# Reading a nanobody interface on a phage tail assembly chaperone

The target is the phage XkdN-like tail assembly chaperone protein (TAC) from Desulfuromonas thiophila, possibly a single domain of it.

Target sequence: MKLQKMTQAWFDLPGDPDGAAFEIKHLRAGEIAKITEATSKRRFEFRKGESGELEPIPIFETDGAGERERVIAEAVAGWKNILDADGAPLECTAENRLRLCRELSEADFAALVLFVQDCRRKLAAEIKKQDEAREKN

The binder is a 117-residue nanobody, numbered sequentially along its chain.

Starting design: QVQLAESGGGLVQPGGSLRLSCSASGGGSLLLRMGWYRQAPGKQRELVASISMLFVGVTNYADSVKGRFTISRDNVEKRVYLEMNNLKPEDTAVYYCNAEYLGGEYWGQGTQVTVSS

Backbone model:
């Protein structure tokens, strides 16, 4: 019998009276690296090498706020109990996930970042526990 | 469909106090912000106060009401209150409740506040 690997889980949005919840998926190192690359740019500064000629040194500049926004947009795989004006489920599209990030005040966005980080830690811990159980058997 | 129920307007003397209340019901579930706008005759609608309904509860006030008005929330009831103290004749206006949901914005029908001797 093959155990199914956990890759995502549901987390309730704290204090929401309608029971809104996010489905958070595990992000692997390669997925994080793509986000970092997409929110960074490379430029070069020239410095003297040991032999005296100029050598290019890469400098990486990142957009920290943009990176956090994209991590949230990528980590949130779905939501429930979030409705549109007509009472139909509001689709969890990439556009709507970014809209959420951008429509929050700065303080509420920081709170969202912390909430998603906590969800991701809990999910990663559960995945690790399940992987250790499978390796034992 | 989101519906906003406003109450608490009326006639009051200068220096008096009123408390406005607004509750949101129906429709969308991810309520981001609620607040109050006002419109006096011949003037544009202006923000009075707002409060975020998700997470922290960040407030924002028009300069003309800072120190006199206080907005507060009840997330469970999807309700906001506006405590208006030391009212002045220039506060006379129709006060509109506003609710911002992810993907939509809604307005109340308005409640009249009149500050007069």
């Amino acid at each position: 019998m093959k155990l199914q690997k956990m890759t995502q889980a549901w987390f309730d949005l704290p204090g929401d009276p309608d029971g809104a919840a996010f489905e958070i998926k595990h992000l692997r190192a390669g997925e994080i690296a793509k986000i970092t690359e997409a929110t960074s740019k490379r430029r070069f500064e020239f410095r003297k090498g040991e032999s005296g000629e100029l050598e290019p040194i890469p400098i990486f500049e990142t957009d920290g706020a943009g990176e956090r926004e994209r991590v949230i947009a990528e980590a949130v795989a779905g939501w429930k109990n979030i409705l549109d004006a007509d009472g139909a489920p509001l689709e969890c599209t990439a556009e709507n996930r970014l809209r959420l990030c951008r429509e929050l005040s700065e303080a509420d966005f920081a709170a969202l970042v912390l909430f998603v980080q906590d969800c991701r830690r809990k999910l990663a811990a559960e995945i690790k526990k399940q992987d250790e159980a499978r390796e034992k058997n | 469909q989101v519906q906003l129920a406003e109450s608490g307007g009326g006639l009051v003397q200068p220096g008096g106090s009123l408390r406005l209340s607004c509750s949101a019901s129906g429709g969308g579930s991810l309520l981001l912000r609620m607040g109050w706008y006002r419109q006096a005759p011949g003037k544009q609608r202006e923000l009075v106060a707002s409060i975020s309904m998700l997470f922290v509860g960040v407030t924002n006030y028009a300069d003309s009401v800072k120190g006199r008005f206080t907005i507060s929330r009840d997330n469970v009831e999807k309700r906001v209150y506006l405590e208006m103290n030391n009212l002045k004749p220039e506060d006379t206006a129709v006060y509109y409740c506003n609710a911002e949901y992810l993907g939509g914005e809604y307005w109340g029908q308005g409640t009249q506040v009149t500050v007069s001797s």

The site combines target helices bearing R99, L100 and D108 with loops around D18 and L83. Initially, the binder's CDR1 lies against D18 and I82, CDR2 against L13 and the D108 helix, and CDR3 against W79, A85, L90, R99 and L100. All structures and binding outcomes here are computer predictions, not measurements.

The starting design is the first lead, and each variant is built on the current lead and compared with it.

## The CDR1 loop

Problem: Is it correct to say that a variant with G to S at position 28 and S to G at position 29 outperforms the current lead?

Solution: No, it is predicted to underperform, and the model cannot place it reliably. In the lead, binder S29 rests on target D18 and hydrogen-bonds to the backbone of N81 and L83. Glycine lacks that hydroxyl, a plausible cost, though the substitutions are not separated.

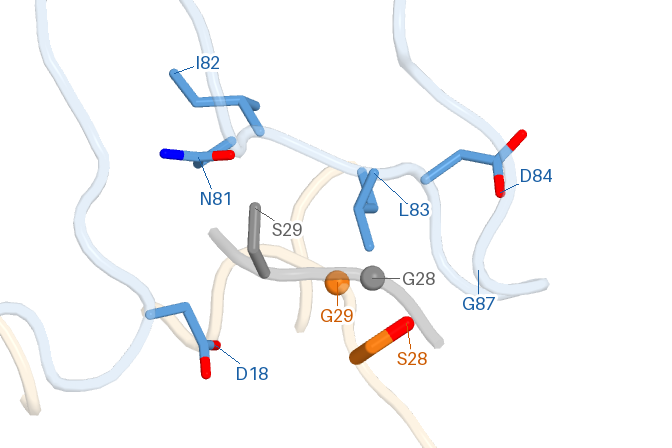
Positions 28 (G to S) and 29 (S to G) near target D18, N81 and L83, with old side chains gray, new ones orange and target residues blue. Only one of the repeated predictions is pictured each time, with dashes for its possible hydrogen bonds; some don't hold up in repeat predictions, and the text doesn't count them.

Problem: Evaluate G to H at position 28 with L to V at position 32.

Solution: The variant probably underperforms. Binder H28 reaches target A85 and V32 packs on L104, where their predecessors only brushed the surface. Other contacts form too, including a salt bridge from binder R33 to target D108. However, binder S29 loses target D18 and N81, and binder F55 leaves D108, so the gains may not repay the disruption.

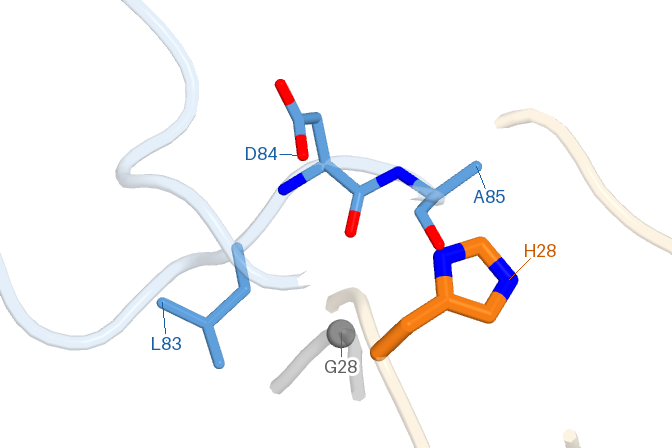
G to H at position 28, beside target L83, D84 and A85.

## CDR3 and CDR1 along the target's loops

Problem: Does Y to L at position 101 with E to N at position 105 make a stronger or weaker binder?

Solution: Stronger, by prediction, and this becomes the current lead. Binder Y101 only grazed target E103, whereas L101 packs on A85, a natural nonpolar pairing. Binder L102 loses target W79. Position 105 makes no lasting contact either way, though removing its charge might help near an acidic surface.

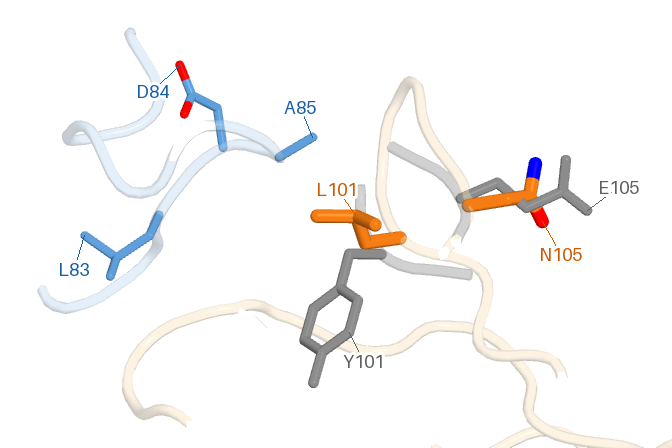
Y to L at position 101 and E to N at position 105, with target L83, D84 and A85.

Problem: Does S to G at position 29 with Y to P at position 106 outperform the current lead?

Solution: No, it is predicted to fall far behind, with no dependable pose. In the lead, binder S29 now touches the target only lightly, while Y106 packs on target A85 and hydrogen-bonds to its backbone. Proline may distort CDR3, or glycine may loosen CDR1.

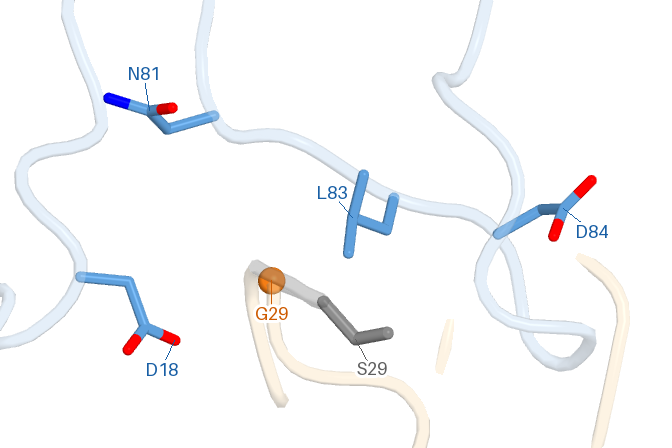
S to G at position 29, near target D18, N81 and L83.

Problem: Evaluate G to P at position 28 with L to I at position 54.

Solution: The variant probably outperforms the current lead, and replaces it. Binder P28 keeps glycine's backbone hydrogen bond with target L83 and trades the one to D18 for packing on D18, N81 and L83. Its ring may also steady the glycine-rich loop. Position 54 remains peripheral, making proline the likelier contributor. Binder L30 gains target L13, while binder R33 loses a hydrogen bond to target E103.

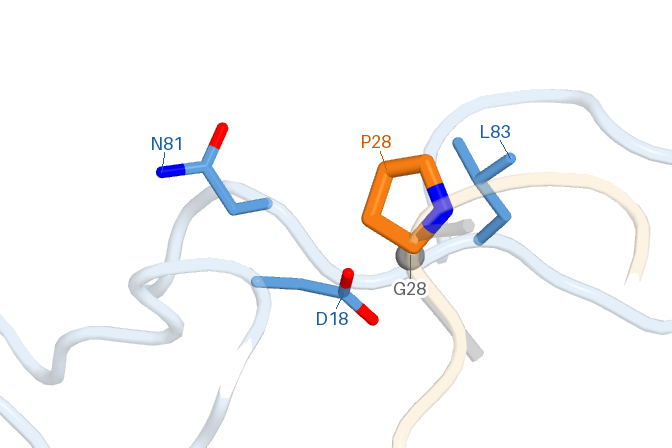
G to P at position 28, with target D18, N81 and L83.

## The helical face and its borders

Problem: Does I to P at position 54 with L to Y at position 102 make a stronger or weaker binder?

Solution: Much weaker, in the prediction, and its placement is uncertain. The lead's L102 nestles among target W79, L90, N96, R99 and L100, where a large ring with a hydroxyl may fit poorly. Binder I54 makes little contact, but proline could bend CDR2.

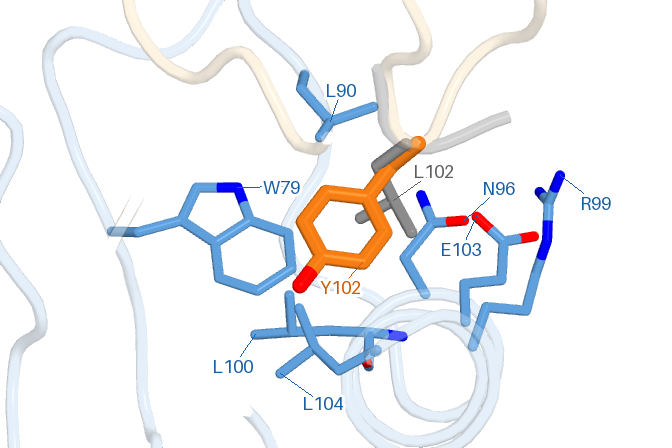
L to Y at position 102, overlaid on the lead's pose among target W79, L90, R99 and L100.

Problem: Does G to S at position 26 with L to M at position 30 outperform the current lead?

Solution: No, it is expected to underperform. Binder M30 keeps target I82 but exchanges L13 for F22, and S26 loses glycine's faint touch on L83. Binder L102 adds target E103. These modest shifts do not clearly explain the decline.

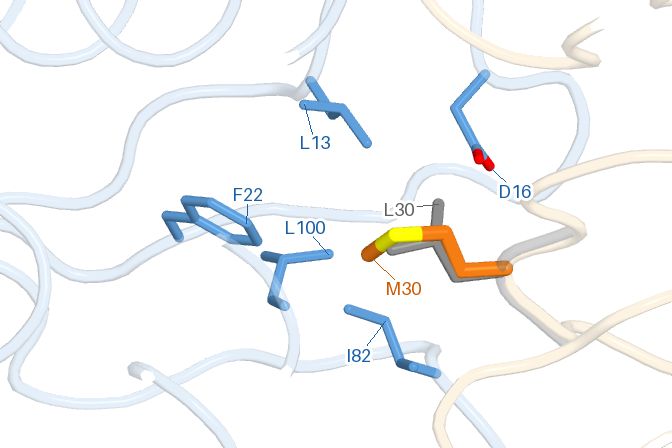
L to M at position 30, with target L13, F22 and I82.

Problem: Evaluate V to Y at position 56 with Y to F at position 106.

Solution: The variant probably underperforms by a wide margin. Binder V56 packed on target A107 and hydrogen-bonded through its backbone to D108; Y56 instead lies on A111. Binder F55 and V58 lose target D108 and S105 respectively, suggesting that the bulky ring displaces CDR2 despite new contacts elsewhere. Binder F106 still packs on target A85, without the hydrogen bond.

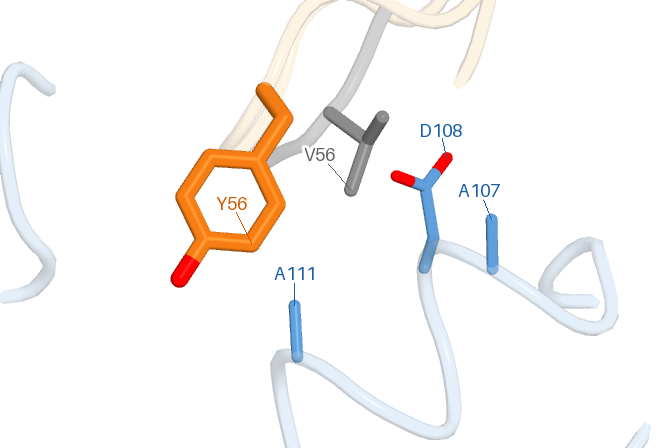
V to Y at position 56, with target A107, D108 and A111.

Problem: Does S to Y at position 29 with G to R at position 103 make a stronger or weaker binder?

Solution: Far weaker, according to the model, which finds no convincing pose. In the lead, binder S29 skims target D18 and L83, and binder G103 skims target R99 and E103. Either site may lack room for a large side chain, and arginine could also be repelled by R99.

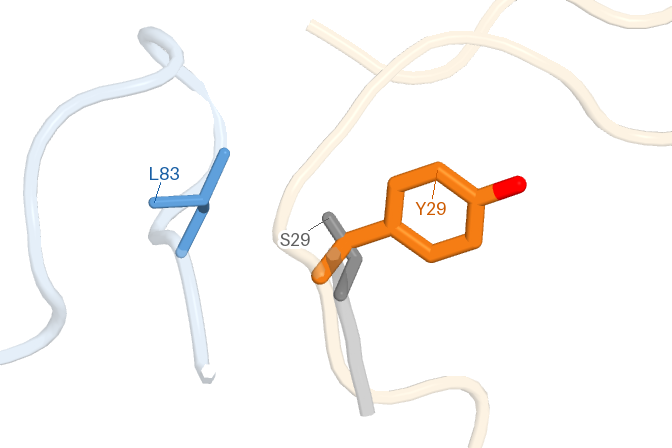
S to Y at position 29, overlaid on the lead's pose beside target L83.

## The patch around target L90 and L100

Problem: Does G to S at position 27 with L to F at position 102 outperform the current lead?

Solution: No, its predicted binding is much poorer. Binder F102 keeps most of leucine's partners but swaps target W79 for E103. S27 remains marginal, while binder P28 loses target N81 and its hydrogen bond with L83. Either substitution could be pulling CDR1 out of place.

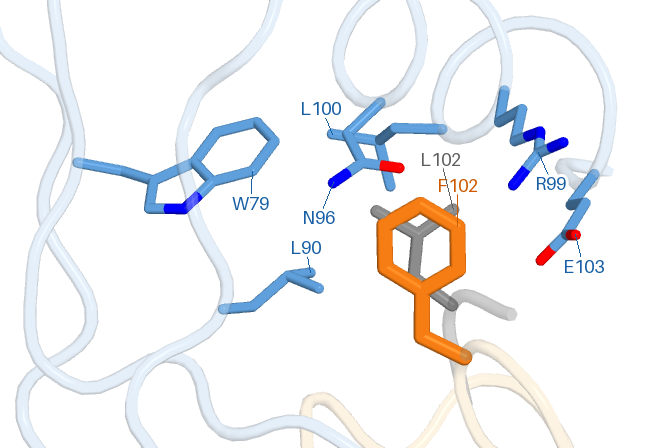
L to F at position 102, with target W79, L90, R99, L100 and E103.

Problem: Evaluate L to S at position 102 with Y to T at position 106.

Solution: The variant probably underperforms badly, and no reliable complex emerges. Serine is too small and polar to reproduce leucine's packing against target W79, L90 and L100, a likely cost. Threonine also removes the binder ring that lay on target A85.

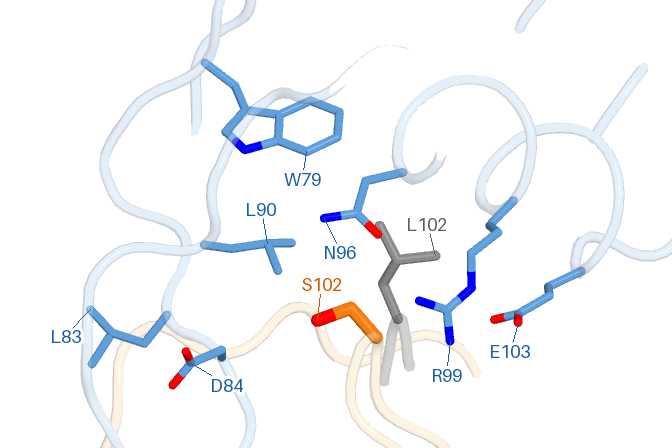
L to S at position 102, overlaid on the lead's pose near target W79, L90 and R99.

Problem: Does P to G at position 28 with L to F at position 102 make a stronger or weaker binder?

Solution: Much weaker, as modelled. Binder G28 merely brushes target L83, giving up proline's packing and backbone hydrogen bond. Binder F102 again trades target W79 for E103. Both phenylalanine variants fare poorly, suggesting a shape mismatch, although neither isolates it.

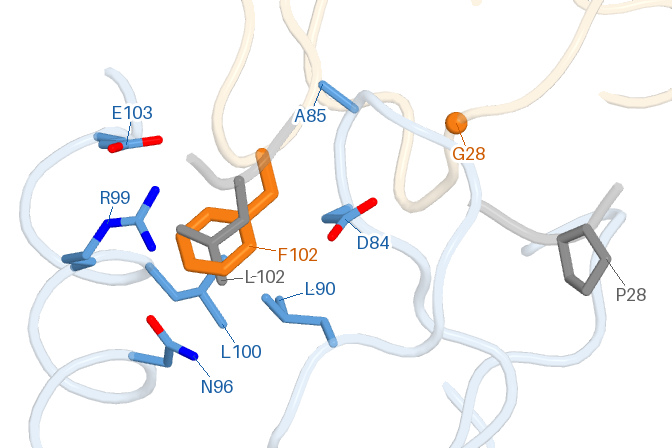
L to F at position 102 and P to G at position 28, with target A85, L90, R99 and L100.

## CDR2 and the flanks of CDR3

Problem: Does F to I at position 55 with E to Y at position 100 outperform the current lead?

Solution: No, it is predicted to do far worse and has no trustworthy pose. The lead's F55 covers target D108, A111 and L112, and isoleucine may be too short to span them. Binder E100 has no steady target contact, but tyrosine there could alter the shape of CDR3.

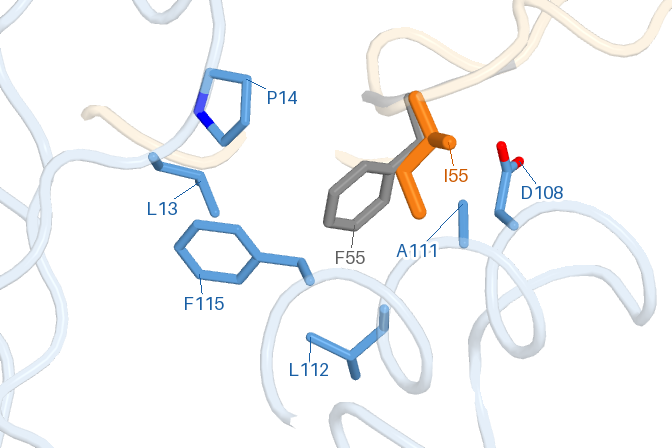
F to I at position 55, overlaid on the lead's pose near target D108, A111 and L112.

Problem: Evaluate V to D at position 56 with G to K at position 103.

Solution: The variant probably underperforms severely, and its position is unresolved. Aspartate replaces the valine on target A107 and puts negative charge near target D108. Lysine adds bulk and positive charge near target R99. Repulsion at either site is plausible.

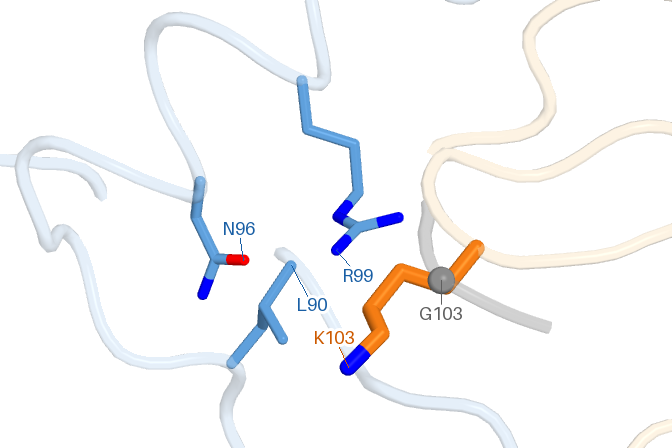
G to K at position 103, with target L90, N96 and R99.

Problem: Does G to A at position 104 with Y to V at position 106 make a stronger or weaker binder?

Solution: Stronger, by prediction, and it becomes the current lead. Binder A104 and V106 only graze target A85, and tyrosine's hydrogen bond disappears, as does binder L30's contact with target L13. However, binder Q1 now packs on target D86, and binder V2 packs on A85 with a backbone-to-backbone hydrogen bond. The pair may let the binder's N-terminus approach. Smaller size at 106 is not sufficient, given the variants carrying proline or threonine with other substitutions.

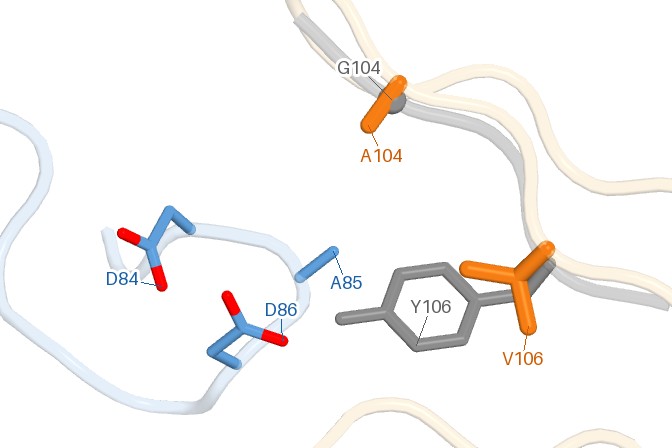
Y to V at position 106 and G to A at position 104, beside target D84, A85 and D86.

## Nonpolar contacts in CDR1 and CDR2

Problem: Does G to K at position 26 with F to D at position 55 outperform the current lead?

Solution: No, it is expected to be far weaker, and the model settles on no clear pose. The lead's F55 packs on target P14, D108, A111 and L112. Aspartate removes that broad nonpolar surface and brings a like charge near D108. Binder G26 hardly touches the target, though lysine may also contribute.

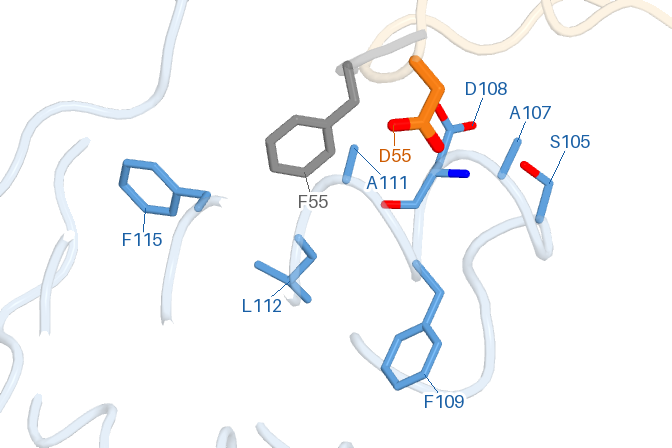
F to D at position 55, overlaid on the lead's pose near target D108, A111 and L112.

Problem: Evaluate P to I at position 28 with R to N at position 33.

Solution: The variant probably underperforms. Binder I28 only brushes target D18, losing proline's packing and its backbone hydrogen bond with L83. Position 33 is marginal with either residue. This suggests that proline's shape matters beyond its nonpolar character.

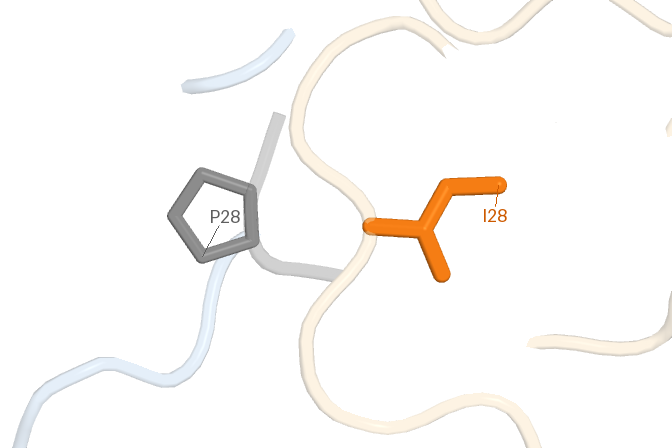
P to I at position 28, with the old binder overlaid on the new pose and no target residue close enough to draw.

## What the target wants from a binder

The best design overall carries P28, I54, L101, A104, N105 and V106. It is predicted to bind far better than the starting design, with a confidently modelled interface.

Final design: QVQLAESGGGLVQPGGSLRLSCSASGGPSLLLRMGWYRQAPGKQRELVASISMIFVGVTNYADSVKGRFTISRDNVEKRVYLEMNNLKPEDTAVYYCNAELLGANVWGQGTQVTVSS

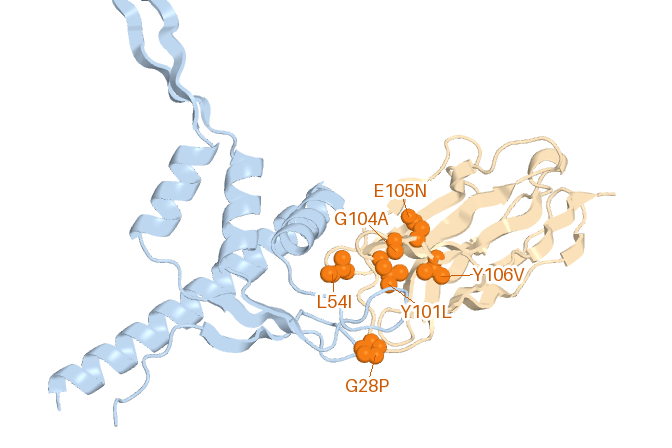
The final complex, with the target pale blue, the binder pale orange and side chains that differ from the start as orange spheres.

The predictions favor nonpolar side chains of particular shapes, supported by backbone hydrogen bonds. In CDR1, that means P28 against target D18, N81 and L83, with L30 on target I82. In CDR2, it means aromatic F55 over target A111 and L112, and compact V56 on A107, with binder S52 and the V56 backbone hydrogen-bonding to target D108. In CDR3, L102 suits the patch at target L90, R99 and L100, while L101 meets target A85. Small A104 and V106 accompany N-terminal contacts with target A85 and D86, and framework K78 retains its salt bridge to target D18.

The predictions disfavor aromatic or small polar residues at binder position 102, isoleucine or aspartate at 55, tyrosine or aspartate at 56, long basic residues at 103, and glycine or tyrosine at 29. Because every variant changes two positions, these preferences remain inferences.